The target is polyketide cyclase: MMVQRAKTLSISIGCPPAQVCEFVNNPANLPQWAKGLCKSARPAGDHWLLDTPSGELFLRFVPPNPFGVLDHFVGAPGGEVYVPMRVIANGEGSELLFTLFQSPTLPDAAFAADEKLVAQDLLSLKALLEAAR

The starting nanobody, numbered sequentially along its chain, is: QVQLQESGGGLVQAGGSLRVSCAASGRISSRDTMAWFRQAPGKEREFLAAMDGDGITNYGDSVRGRFTISRDYAKNSVDLQLDGLRPEDTAVYYCAAWKSIGYSGAALLLAYWGQGTQVTVSS

Predicted complex (target, then binder):
Amino acid sequence: MMVQRAKTLSISIGCPPAQVCEFVNNPANLPQWAKGLCKSARPAGDHWLLDTPSGELFLRFVPPNPFGVLDHFVGAPGGEVYVPMRVIANGEGSELLFTLFQSPTLPDAAFAADEKLVAQDLLSLKALLEAAR
Amino acid sequence: QVQLQESGGGLVQAGGSLRVSCAASGRISSRDTMAWFRQAPGKEREFLAAMDGDGITNYGDSVRGRFTISRDYAKNSVDLQLDGLRPEDTAVYYCAAWKSIGYSGAALLLAYWGQGTQVTVSS
């Protein structure tokens, strides 16, 4: 049984979980905060298409749910990767969790570069949501 | 499209040195991570060295101190200087690159590999 290295990033957001989920669960908002991932997003049936630095990727979220689960899948025709995200209550605000997995062939330098980008994206998301309150 | 082209492989005697180079074209830029791997027959691909867009390096344990990664940002290339070569270093050497988009799980879909260059170290 193989277990990949994982790192969970978290950020506290001064908005209730429902507000955070509503914003994040709408892929049209991704270009505003997930700036490492995509420049634009457009709907395409049961998934979305993202314009990314690596070309067009698809994205789909798990079904809407009341549990703060924002898991989604990002990929191309050859396969997809799982991206777990969770929102939990933190007092009157939220704690947003984002887990990165390191595939066996990904060097530590590449994993660290992605971690840095996710940290910046989470800061952008926090700033956007808190400014809108 | 991204293409990675390795060069510089060849035959060298034990104790000798080689420099292998990888030229990147297409969407790979100075901000992306580039790395070297090798694969000997019947063995799994082994990580050797990587350099990210900020110049931060990391090395595999088996080659630390003997191999040196460097980048020429003007040529958009990455080199690996191979010193103190041993017969055990005989392998196909592969260049790899990753577009960093903040989704490390997606790296399998965004990894680019060269065709490899053969390095053979004779006793």

All structures and binding effects described here come from computation, and none has been measured.

## Variant 1

The binder's W98, in CDR3, rests against target L106, P107 and A110. What does the swap W98Y do?

Binding is expected to stay about the same, so the starting design remains the current lead. Tyrosine reaches the same residues, suggesting that a smaller aromatic ring can cover this patch.

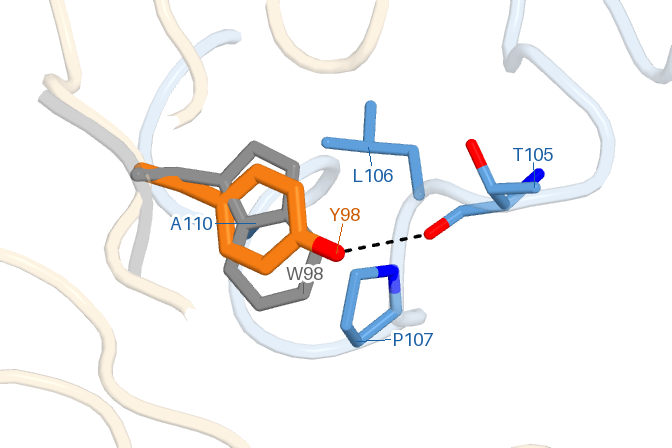
W98Y beside target L106, P107 and A110, with the old side chain gray, the new one orange and the target blue. Here and below, any dashes link polar atoms that lie close in one sampled model; the text goes by what most predictions agree on, which may be fewer bonds.

## Variant 2

S104, in CDR3, touches target F111 and hydrogen-bonds to target D114. How does S104R fare?

This variant is expected to be a weaker binder and is dropped. No reliable pose emerges, but arginine may be too long to fit with the loop in its present arrangement.

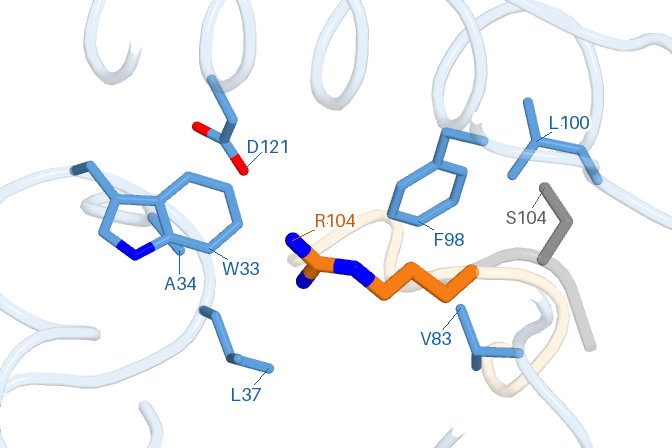
S104R with target W33, L37, F98 and D121.

## Variant 3

Y112, in CDR3, only grazes target S54. Does Y112N matter?

Predicted binding hardly moves, and the lead stays. Asparagine makes no lasting contact, while hydrogen bonds elsewhere are both gained and lost. The tyrosine probably contributes little directly.

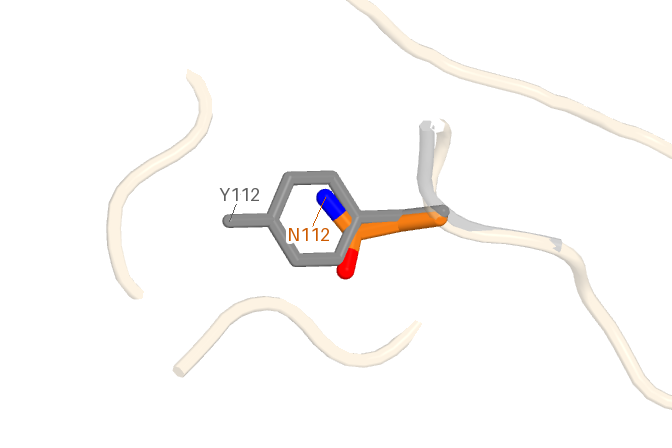
Y112N, with no target residue near enough to draw.

## Variant 4

In CDR2, I56 brushes target A109, and N58 touches target D108 and hydrogen-bonds to A109's backbone. In CDR3, G102's backbone bonds to target D114. What follows from I56V, N58S and G102R together?

The variant is expected to match the lead, which is retained. R102 lies against a largely hydrophobic target patch including W33, L37 and L117, and forms a salt bridge with target D121. Loosened CDR2 contacts may offset those gains.

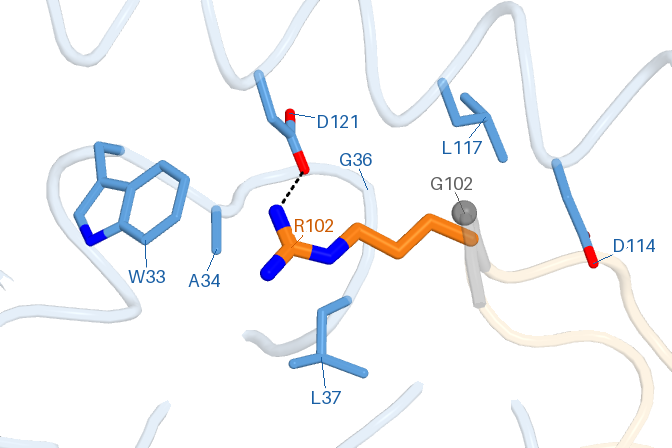
G102R with target W33, G36, L37, L117 and D121.

## Variant 5

Y103, in CDR3, nestles among target L37, H72, V74, V83 and F98, hydrogen-bonding to H72. Y112 skims target S54. What if Y103F accompanies Y112N?

A weaker binder is expected, so neither swap is kept. Phenylalanine lacks the hydroxyl that can bond to histidine, but without a trustworthy pose the cause is uncertain.

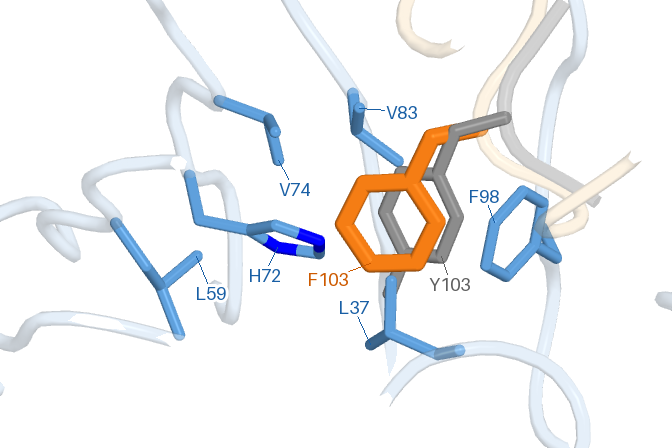
Y103F with target L37, H72, V74 and F98.

## Variant 6

What does Y103F do alone, at that same site beside target H72?

Expected binding is essentially unchanged, as is the lead. The ring shifts toward target L30, W33 and A34, and its backbone bonds to target D121. The hydroxyl seems dispensable here, so the previous loss probably reflects the combination.

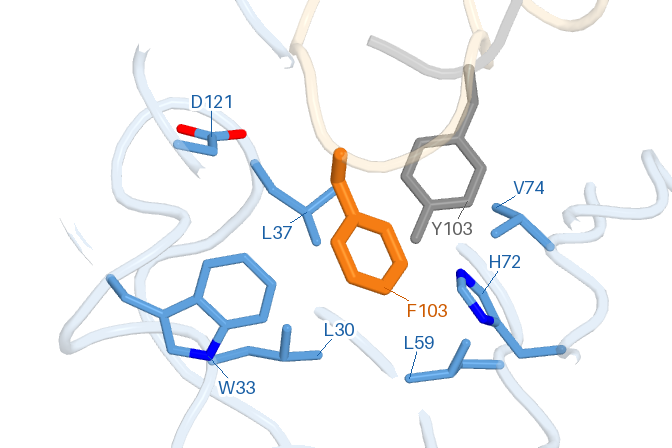
Y103F with target L30, W33, H72 and D121.

## Variant 7

A106, in CDR3, just reaches target V81. What comes of A106V?

The variant is expected to be a stronger binder and becomes the current lead. Valine settles against target V74 and V81, while binder residues 102, 104 and 105 gain hydrogen bonds and some CDR1 and CDR2 contacts lapse. Its branched side chain probably fills hydrophobic space that alanine leaves open.

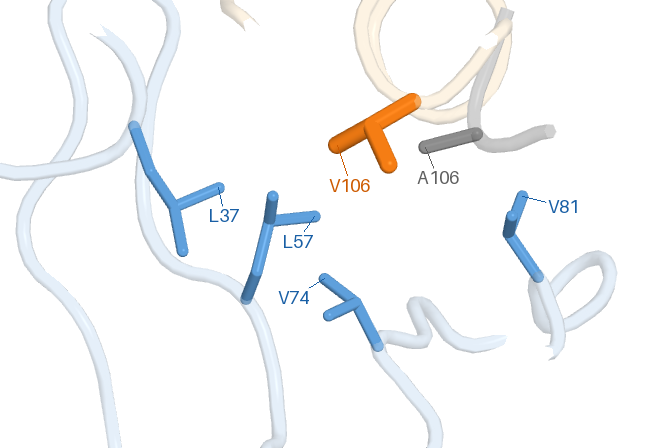
A106V with target L57, V74 and V81.

## Variant 8

I101, in CDR3, touches target L37 and P53, and Y103 sits by target H72 and F98. How do I101E and Y103R perform together?

No real change in binding is expected, and the lead holds. E101 keeps only P53. R103 moves to target D114, L117 and V118 and bonds backbone to backbone with target G36, perhaps compensating for the lost aromatic contacts.

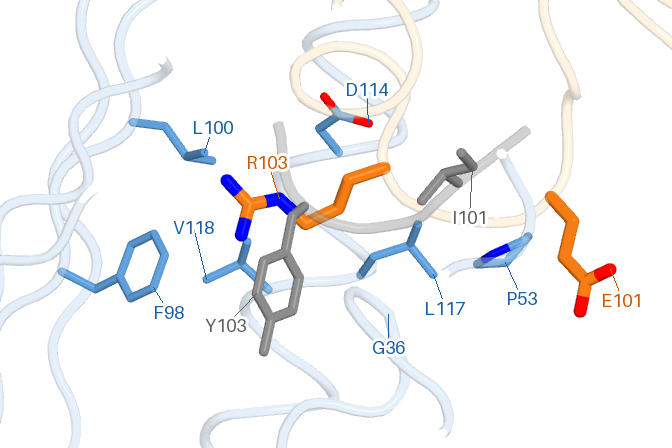
Y103R and I101E with target G36, P53, D114 and V118.

## Variant 9

Y103 occupies its hydrophobic site, and CDR3's L110 lies on target S54, G55 and L57. What about Y103T with L110I?

This is expected to be a much weaker binder and is discarded. No dependable pose shows why. Threonine may be too short, or isoleucine's branching awkward, and the two effects cannot be separated.

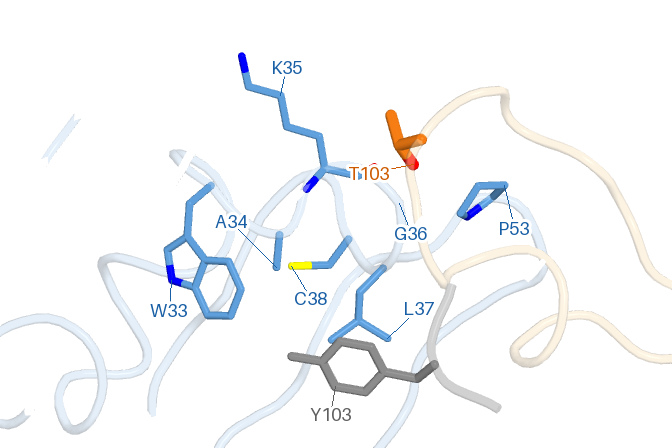
Y103T with target W33, G36, L37 and P53.

## Variant 10

In CDR3, K99 touches target P53, Y103 contacts target H72 and its hydrophobic neighbors, and G105's backbone bonds to target D114. What do K99L, Y103R and G105I produce?

Expected binding is far weaker, leaving the lead in place. Replacing glycine can restrict a loop, but the pose is too uncertain to blame any one swap.

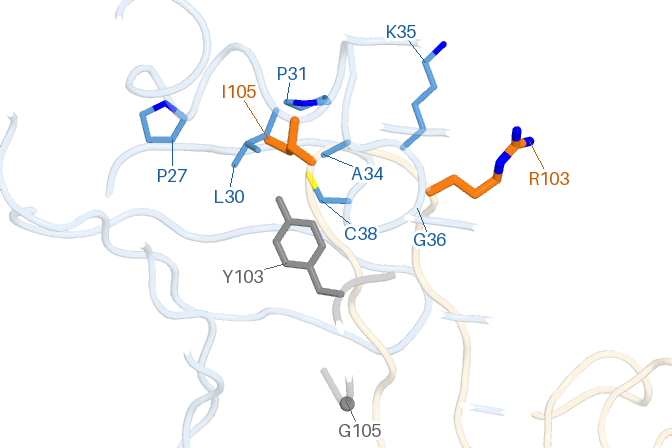
Y103R and G105I with target L30, A34, K35 and G36.

## Variant 11

Y103 still sits by target H72. S104 now touches target L100 and F111 and bonds to the backbone of target F101. What happens with Y103R plus S104R?

A stronger binder is expected, and this becomes the current lead. The pose shifts: R103 lies along target D114, L117 and V118, while R104 touches target A110 and bonds to D114 through its backbone. Binder F47 and N58 move to target P104.

Arginines plausibly suit this helix, offering long carbon stems and positive charge near an aspartate. Given variant 2, R104 seems to need R103, V106 or both.

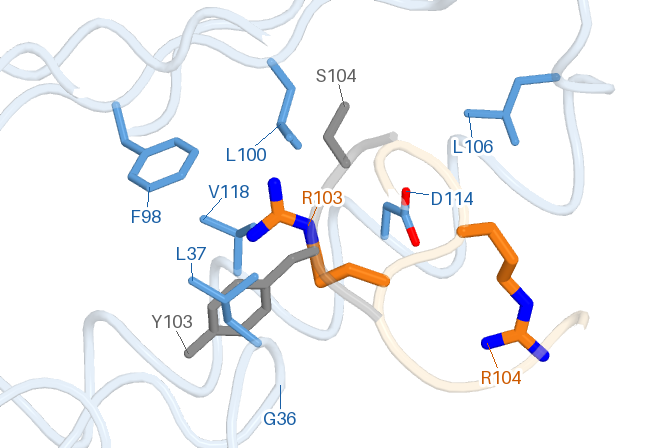
Y103R and S104R with target G36, L37, D114 and V118.

## Variant 12

V106 now contacts target L57, V74 and V81. What does reverting it with V106A do?

The result is expected to be a much weaker binder, so valine stays. There is no credible pose, but both swaps at this position suggest that filling the hydrophobic space matters.

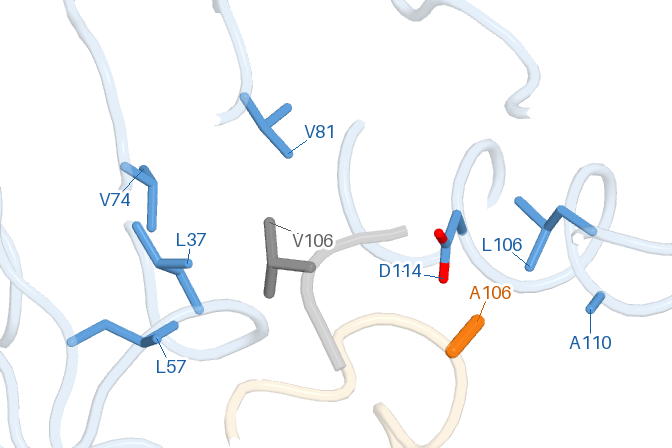
V106A with target L57, V74 and V81.

## Variant 13

N58 now touches target P107 and bonds to the backbone of target P104. How does N58E fare?

Binding is expected to be far weaker, and the swap is not adopted. The pose is unresolved. Glutamate cannot donate a hydrogen bond as asparagine's amide can, which may matter in this arrangement.

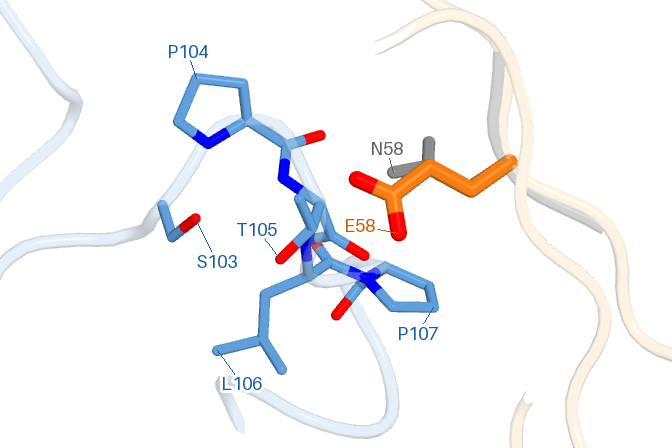
N58E with target P104, T105 and P107.

## Variant 14

G105 meets target D114 through a backbone hydrogen bond. What does G105I do alone?

It is expected to make a much weaker binder, so the lead is unchanged. I105 reaches target V74, but V106 loses that contact, and binder F47 and N58 leave target P104. Although R103 gains a salt bridge to D114, the added bulk may unsettle this pose.

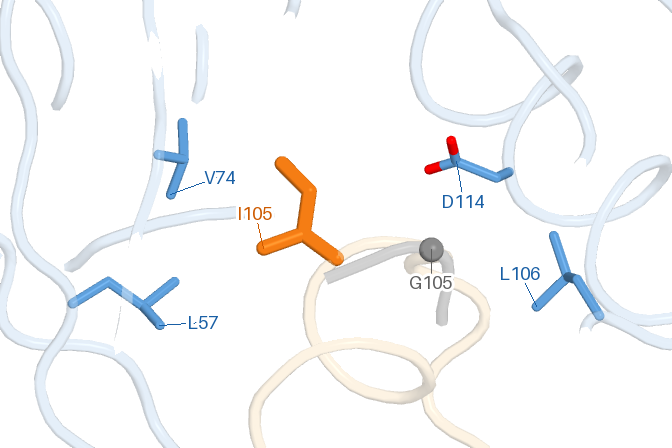
G105I with target L57, V74, L106 and D114.

## Variant 15

N58 contacts target P104 and P107, I101 touches target P53, and G105 bonds to target D114. What results from combining N58E, I101E and G105I?

This variant is expected to be a stronger binder and takes over as the current lead. E58 bonds to the backbones of target D108 and A109, despite D108's like charge. E101 keeps P53, and I105 meets target V81 and L106 while retaining the backbone bond to D114. Binder F47 and W98 return to target P107.

N58E and G105I each lower predicted binding alone, so the swaps probably support a different seating jointly. None earns the credit individually.

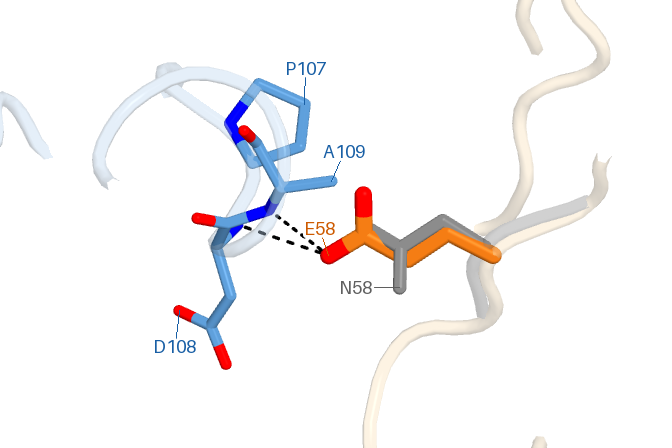
N58E with target P107, D108 and A109.

## Variant 16

E58 holds target P107 through A109, and K99 touches target S54. R103 bonds to target G36 and forms a salt bridge with target D114. What do E58L, K99H and R103P bring?

Far weaker binding is expected, and all are rejected. H99 still touches S54, but L58 keeps only P107. P103 contacts target G36, L37 and L117 without either of arginine's bonds. Losing these polar anchors is a likely cause.

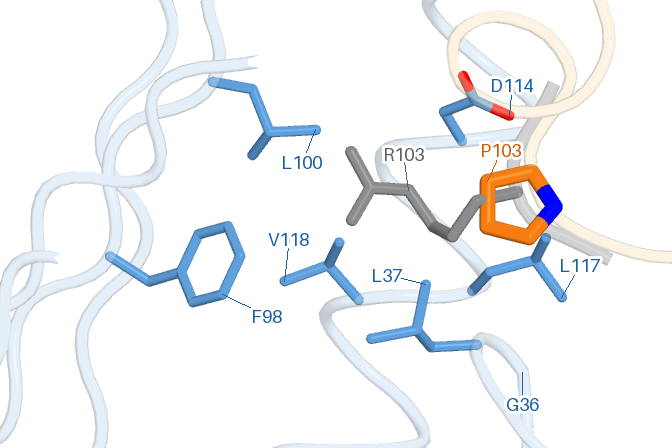
R103P with target G36, L37, D114 and L117.

## Variant 17

K99 touches target S54, while R104 lies on target A110 and A113 and bonds to target D114. How do K99R and R104F fare together?

The pair is expected to give a much weaker binder, so the lead stands. R99 only brushes target P53 and S54. F104 keeps A110 and the backbone bond but loses A113. These modest changes do not clearly explain so large a drop.

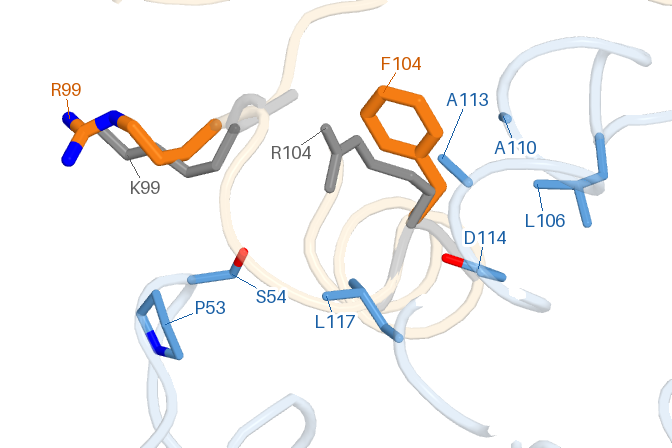
R104F and K99R with target P53, S54, A110 and D114.

## The resulting design

The best design is variant 15, carrying N58E, I101E, Y103R, S104R, G105I and A106V. It is expected to be a far stronger binder than the starting nanobody, and its interface is predicted with confidence.

Its sequence is: QVQLQESGGGLVQAGGSLRVSCAASGRISSRDTMAWFRQAPGKEREFLAAMDGDGITEYGDSVRGRFTISRDYAKNSVDLQLDGLRPEDTAVYYCAAWKSEGRRIVALLLAYWGQGTQVTVSS

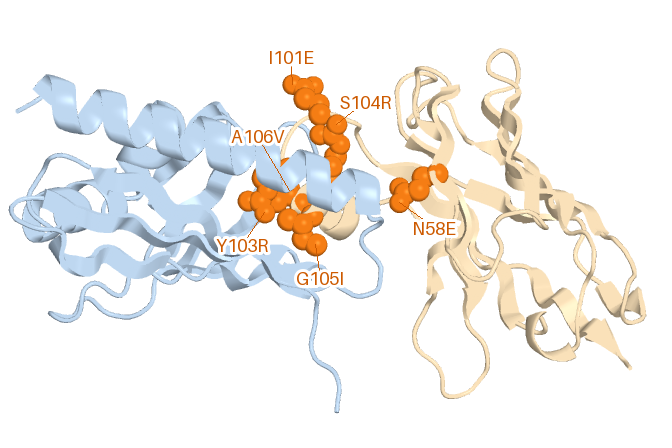
The final complex, with the target pale blue, the binder pale orange and the changed side chains as orange spheres.

## What this target wants

The predictions favor a CDR3 that combines polar anchors with hydrophobic bulk. Arginines at binder positions 103 and 104 lie along the target helix around D114, which takes a salt bridge from R103 and hydrogen bonds from the backbones of R104 and I105.

Valine at binder 106, the clearest single gain, ends up against target T52 and L57. Binder I105, L108, L109 and L110 extend the hydrophobic contact, and aromatic F47 and W98 cover target P107. Binder E58 bonds to the target backbone at D108 and A109.

The predictions disfavor shrinking V106 and introducing E58 or I105 alone, as those two help only together and alongside E101. Combinations that replace K99, put threonine or proline at 103, or put phenylalanine at 104 also fare poorly, though no single swap in them is isolated as the cause.